The target is a DUF1433 domain-containing protein from Bacillus, and the starting binder is a nanobody. All structures and binding outcomes here are computed, not measured.

Target sequence: MKEKSDQEKAEEFAEKMKPKIEERLHKKDIHHFIEKITFKKKVVISPMGYVTVDGYINDDAEKFYFSASLIHKSNEIGSMSYSPELSYRFKDWDKYKDEPKIKENYLNSLSKKEREQYLKDIGEKE

Starting nanobody: QVQLQESGGGLVQPGGSLRLSCAASGTIISSNDMGWYRQAPGKERELVASITSSGRKLYAESVEGRFTISRDNVKNTLYLQMNSLKPEDTAMYYCRDESQDSWGQGTQVTVSS

Modelled complex:
Amino acid sequence: MKEKSDQEKAEEFAEKMKPKIEERLHKKDIHHFIEKITFKKKVVISPMGYVTVDGYINDDAEKFYFSASLIHKSNEIGSMSYSPELSYRFKDWDKYKDEPKIKENYLNSLSKKEREQYLKDIGEKE
Amino acid sequence: QVQLQESGGGLVQPGGSLRLSCAASGTIISSNDMGWYRQAPGKERELVASITSSGRKLYAESVEGRFTISRDNVKNTLYLQMNSLKPEDTAMYYCRDESQDSWGQGTQVTVSS
Repeated sequence: MKEKSDQEKAEEFAEKMKPKIEERLHKKDIHHFIEKITFKKKVVISPMGYVTVDGYINDDAEKFYFSASLIHKSNEIGSMSYSPELSYRFKDWDKYKDEPKIKENYLNSLSKKEREQYLKDIGEKE
Repeated sequence: QVQLQESGGGLVQPGGSLRLSCAASGTIISSNDMGWYRQAPGKERELVASITSSGRKLYAESVEGRFTISRDNVKNTLYLQMNSLKPEDTAMYYCRDESQDSWGQGTQVTVSS
């Protein structure tokens, strides 16, 4: 058996950790927006030595992408990062009632069609 | 030779705001993937926000909705607008040119009541 490269070891570790990443994403998904999670095949070993796994939601790699930084030593997700459009699909606006401009500014940045779709995605009426 | 110089750090109260700047030379930031990272004492350096050459942005879960990455291509400068700052945001903040694997020397942000 050939000795595994650092990249191959990182890919194996990332595969092992995918269920935890999925669990974390579903825990964030308070509006049940997620229908499908896709992981990119290639993983990156970061300059800090973390294994980074990228992916996207609902077949939209342009709008709904995420990145997970994984800690091999502890088998933990060190951090999660999200695109703005995905982050807003996870937003619990009830927690932002004291900062109403955040939601207003986001909605105003969207076209009418995009706004209607967003509100549907989070279970609100236009 | 790539040079990245951060500025704009300082001492601020919780709930306050700061804007970090990263002036770049020897590279064109609009052509590269760029990022902001931070390192708190006793912790490992972590990604805060990134922006690709095409303008795609990614934010760490811990800063989502509070921080905004942007760049000014005329000034060749990367920015991090930090709002609603918390004591947990206290760290040395580093600019990184992801394409050139180059780091700035950092700017300290301290959020203390």

Residues are numbered sequentially along each chain, not by an antibody scheme. The binder's CDR2 lies along a target strand, with Tyr59 pairing backbone to backbone with target Tyr82. Binder Arg56, Lys57 and Leu58 all meet target Tyr65. From the framework, Glu61 forms salt bridges with target Arg24 and Lys28, while CDR3 Arg96 rests on target Pro47. This design is the current lead until a candidate improves on it.

## Candidate 1

Which way does K57R+L58W shift predicted affinity? Sharply downward. Binder Lys57 hydrogen-bonds through its backbone to target Tyr65 and rests on Pro84, while Leu58 sits against target Tyr65, Phe66, Ser81 and Tyr82. Arginine keeps the charge and tryptophan adds bulk, but the pair yields no reliable pose, and neither replacement can be singled out.

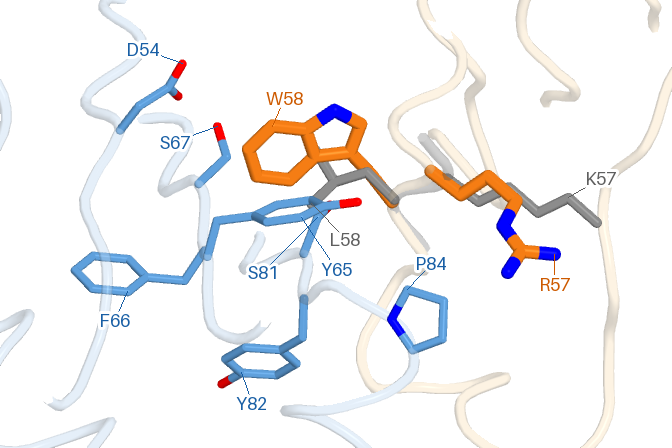
K57R+L58W near target Tyr65, Tyr82 and Pro84, with old side chains gray, new ones orange and target residues blue. Only one of the repeated predictions is pictured each time, with dashes for its possible hydrogen bonds; the text goes by what most predictions agree on, which may be fewer bonds.

## Candidate 2

Is predicted binding diminished in the L58R variant? Yes, greatly. The binder's placement becomes uncertain. Leucine lies against a largely aromatic target patch, where a partly buried charge may be costly.

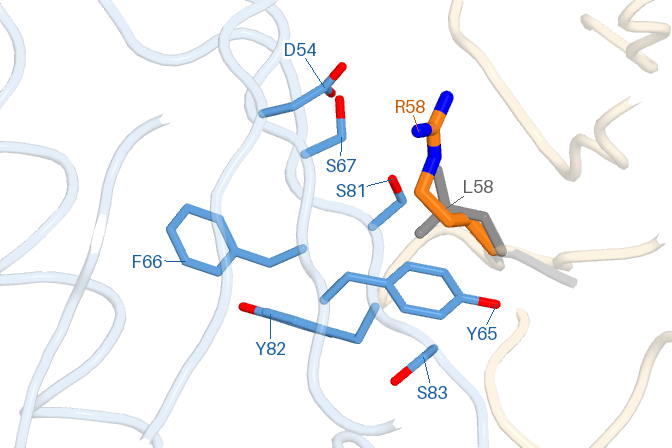
L58R near target Tyr65, Phe66 and Tyr82.

## Candidate 3

Does R56G make a weaker binder in the prediction? Yes, plainly weaker. Binder Arg56, although close to the like charge of target Lys40, hydrogen-bonds to the backbone of target Ala61 and leans on Tyr65. Glycine only grazes Tyr65, suggesting that arginine's contacts outweigh any repulsion.

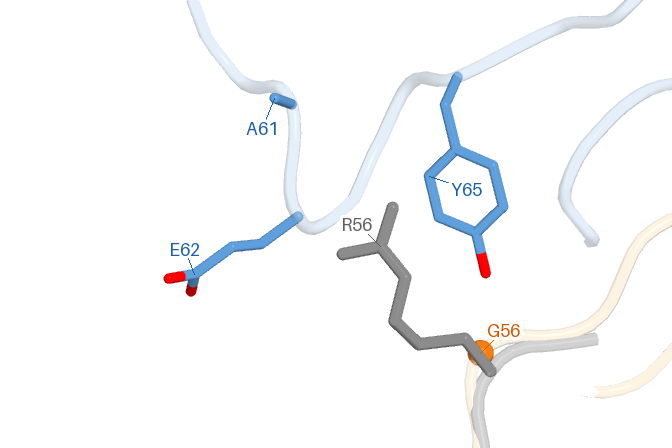
R56G near target Ala61, Glu62 and Tyr65.

## Candidate 4

Is the R56S variant expected to hold the target as well as before? No, far less well. No dependable pose emerges. Serine is probably too short to reproduce arginine's bond to target Ala61, though that does not explain why it fares worse than glycine.

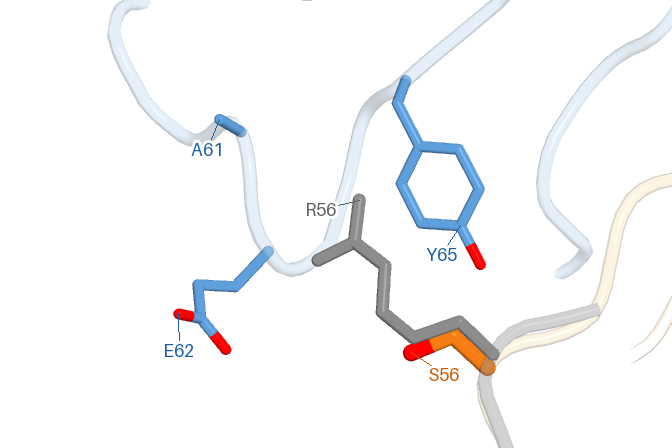
R56S near target Ala61, Glu62 and Tyr65.

## Candidate 5

In what direction, if any, does K57Y+L58P move modelled binding? Far downward. The complex has no settled arrangement. Proline could distort CDR2 and give up leucine's packing around target Tyr82, but the tyrosine's share in the loss is unknown.

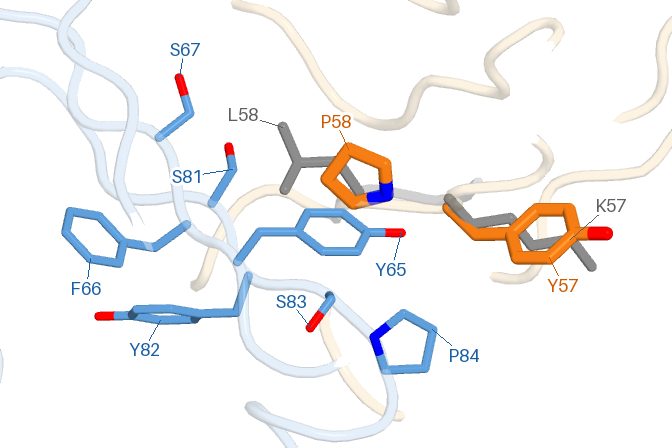
K57Y+L58P laid onto the earlier design's pose, near target Tyr65, Tyr82 and Pro84.

## Candidate 6

Does R56Y+L58V make the computed association less stable? Yes, much less. Tyrosine removes the binder's charged group near target Ala61, and valine shortens its reach toward target Phe66. Without a trustworthy pose, their effects cannot be separated.

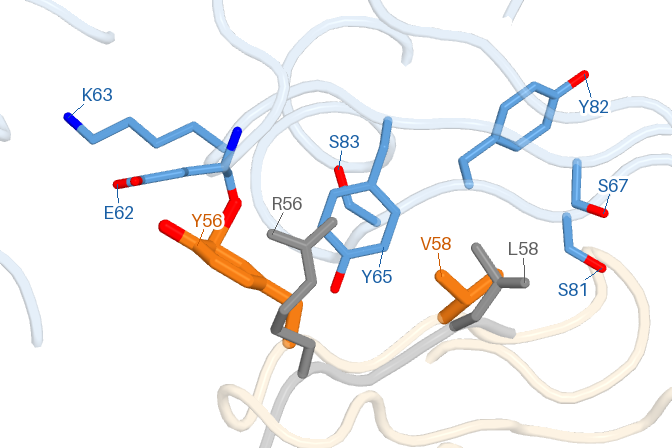
R56Y+L58V near target Glu62, Tyr65 and Tyr82.

## Candidate 7

How does L58F shift affinity? It likely drops steeply. A ring seems a reasonable partner for target Tyr65, Phe66 and Tyr82, yet the binder no longer docks convincingly. The contacts offer no explanation.

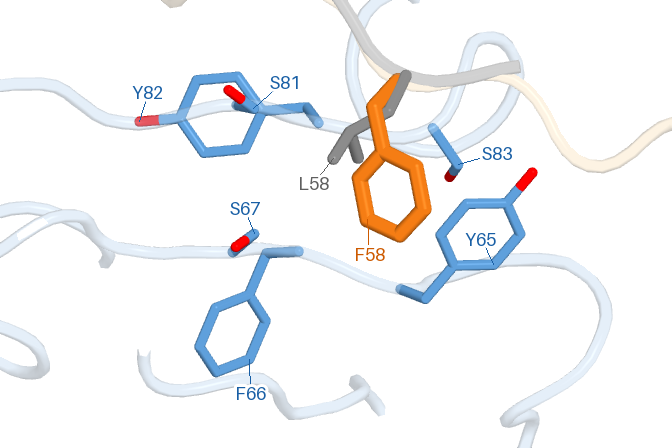
L58F near target Tyr65, Phe66 and Tyr82.

## Candidate 8

Does R56S+L58H diminish predicted binding? Yes, severely. The pose is again unreliable. R56S does this by itself, so little can be learned about histidine in place of binder Leu58.

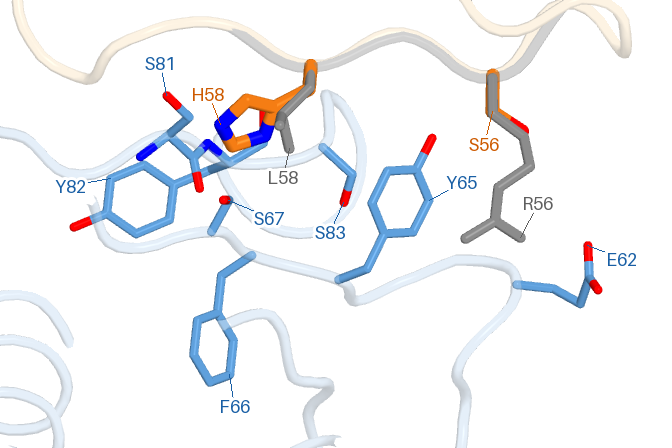
R56S+L58H laid onto the earlier design's pose, near target Glu62, Tyr65 and Tyr82.

## Candidate 9

Is Y59P expected to weaken the binder? Yes, greatly. Binder Tyr59 pairs with the backbone of target Tyr82 and packs against Pro84. Proline lacks an amide hydrogen and fits strands poorly, so disrupted pairing may explain why no credible pose remains.

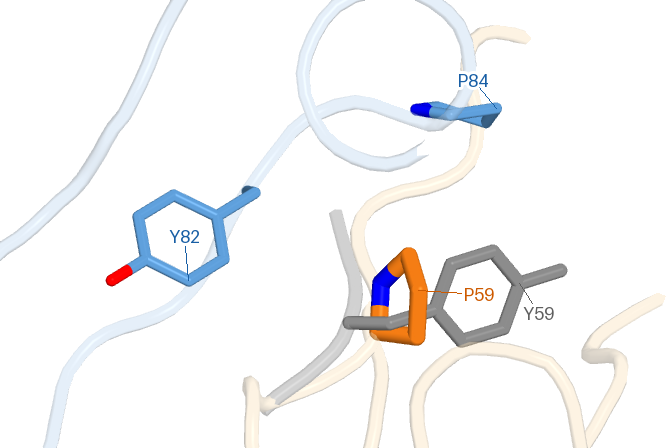
Y59P laid onto the earlier design's pose, near target Tyr82 and Pro84.

## Candidate 10

Does the R56F variant keep its modelled hold on the target? No, it holds far less well. Phenylalanine could in principle stack on target Tyr65, but its ring cannot donate arginine's hydrogen bond to Ala61. The binder's position is left in doubt.

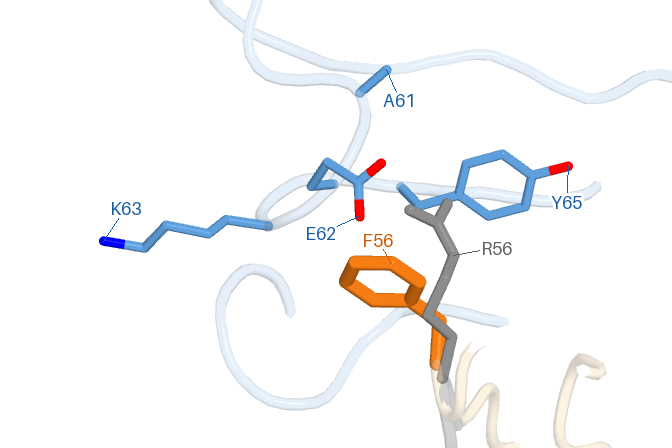
R56F near target Ala61, Glu62 and Tyr65.

## Candidate 11

Where does R56P move predicted binding? Steeply downward. No clear pose results. Proline removes the side chain that reaches target Ala61 and may also bend the binder's CDR2 unfavorably.

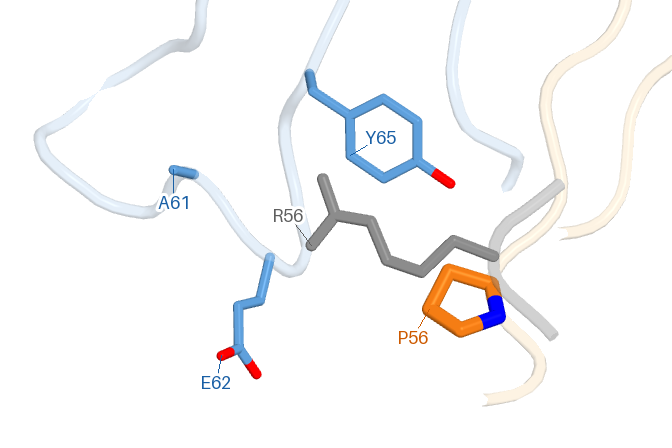
R56P near target Ala61, Glu62 and Tyr65.

## Candidate 12

Does R56T destabilize the computed association? Yes, markedly. The complex again fails to settle. As with serine, a short hydroxyl-bearing side chain appears unable to replace arginine's reach across target Tyr65 to Ala61.

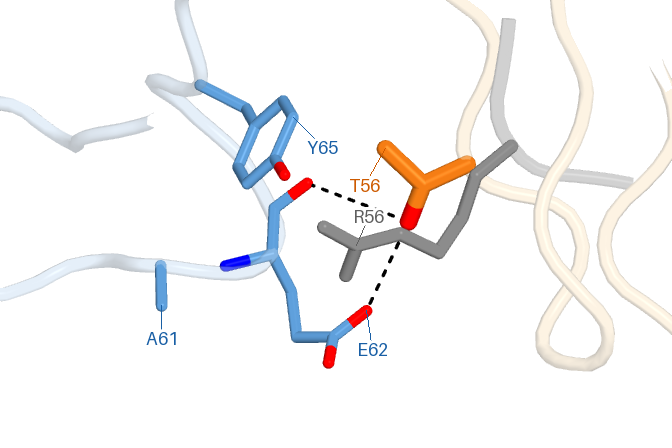
R56T near target Ala61, Glu62 and Tyr65.

## Candidate 13

In which direction does Y59Q shift affinity? Upward; it likely rises. Binder Gln59 keeps the backbone pairing with target Tyr82 and trades tyrosine's packing on Pro84 for a hydrogen bond to Ser87. That bond may explain the gain, which comes although binder Glu44 stops packing on target Tyr50 and binder Glu61 loses its salt bridge to target Lys28. Y59Q becomes the current lead.

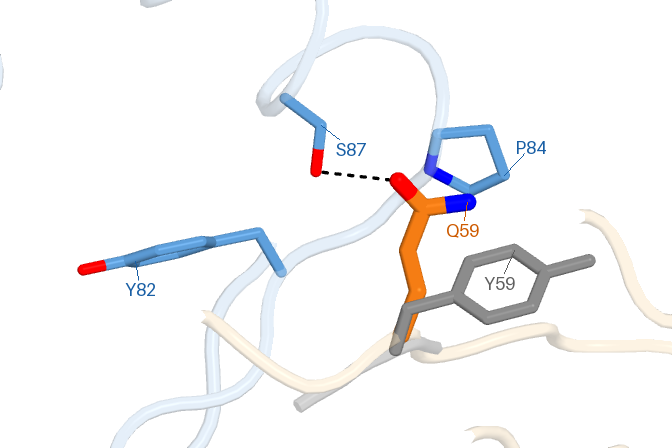
Y59Q near target Tyr82, Pro84 and Ser87.

## Candidate 14

Is predicted binding diminished when R56V is added to the current lead? Yes, greatly. Valine still packs against target Tyr65 but loses the bond to Ala61. Hydrogen bonds from binder Lys57 to target Tyr65 and from binder Gln59 to target Ser87 also disappear, suggesting that Arg56 helps seat its neighbors.

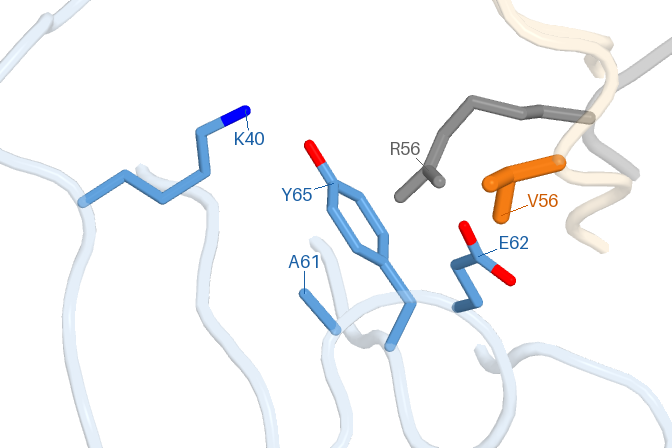
R56V near target Lys40, Ala61, Glu62 and Tyr65.

## Candidate 15

Does K57P+R96Y make a weaker binder in the prediction? No, a stronger one. Binder Pro57 retains lysine's backbone bond to target Tyr65 and its packing on Pro84, and may stiffen CDR2. Binder Arg96 has no persistent target contact in the current lead, whereas Tyr96 lies against target Met48, a good nonpolar partner for a ring.

Binder Tyr37, Leu58 and Glu98 also gain packing on target Met48, Phe66 and Pro47, respectively. Neither replacement is tested alone, so the credit belongs to the pair, and both join Y59Q in the current lead.

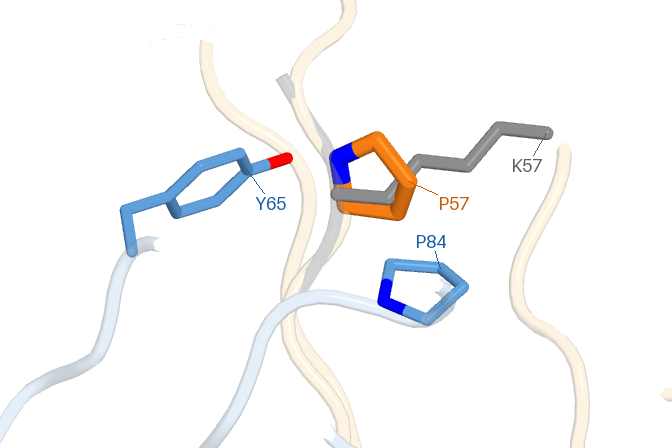
K57P near target Tyr65 and Pro84.

## Candidate 16

Is the L58S variant expected to hold on as well as the current lead? No, plainly less well. Serine only brushes target Tyr65, Ser81, Tyr82 and Ser83, and no longer reaches Phe66. Binder Gln59 also loses the packing on target Pro84 that it has in the current lead. Such a small side chain probably leaves the patch underfilled.

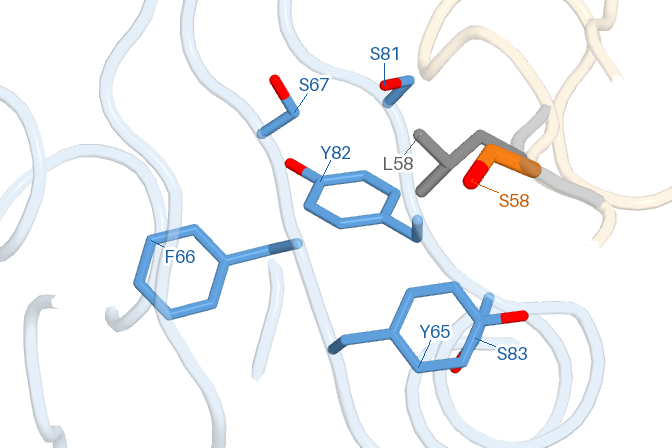
L58S near target Tyr65, Phe66, Ser81 and Tyr82.

## Candidate 17

In what direction, if any, does L58Y move modelled binding? Upward. Binder Tyr58 keeps leucine's packing on target Tyr65, Phe66, Ser81 and Tyr82 and extends it to Ser67, so fuller coverage is a plausible cause. Phenylalanine is tried only in the starting design, so the contrast could reflect either the hydroxyl or the intervening replacements. L58Y is kept.

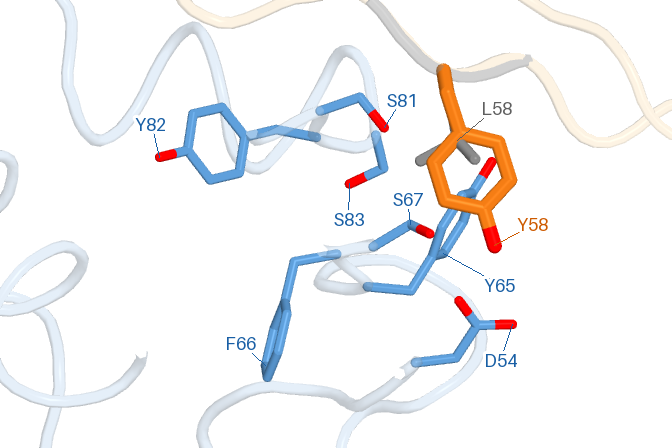
L58Y near target Tyr65, Phe66, Ser67, Ser81 and Tyr82.

## What the target asks for

The best design is K57P+L58Y+Y59Q+R96Y. It has a confidently modelled interface and is predicted to bind far better than the start.

Final nanobody: QVQLQESGGGLVQPGGSLRLSCAASGTIISSNDMGWYRQAPGKERELVASITSSGRPYQAESVEGRFTISRDNVKNTLYLQMNSLKPEDTAMYYCYDESQDSWGQGTQVTVSS

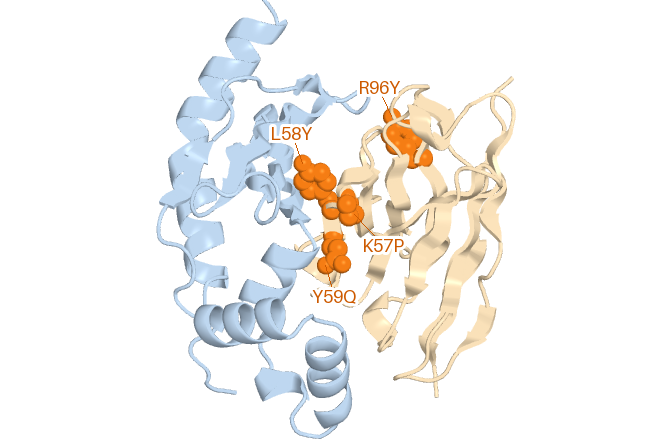
The final complex, with the target pale blue, the binder pale orange and side chains that differ from the start as orange spheres.

The predictions favor an interface carried by binder positions 56 to 59. Position 56 calls for arginine, which in the final design reaches target Ala61, packs on Tyr65 and forms a salt bridge with Glu62. Position 58 suits leucine or, in the improved background, tyrosine against the target's aromatic patch. Position 59 favors glutamine, with its backbone paired to target Tyr82 and its side chain bonded to Ser87.

Proline at binder position 57 and tyrosine at 96 are favored together, against target Pro84 and Met48. Binder Tyr37 and Trp103 also cover that methionine. Binder Glu61 and Glu64 form salt bridges with target Arg24 and Lys95, although neither position is varied.

The predictions argue against replacing binder Arg56, putting proline at 59, or putting arginine or serine at 58. A ring at 58 is not enough in itself, since phenylalanine fares poorly in the starting design.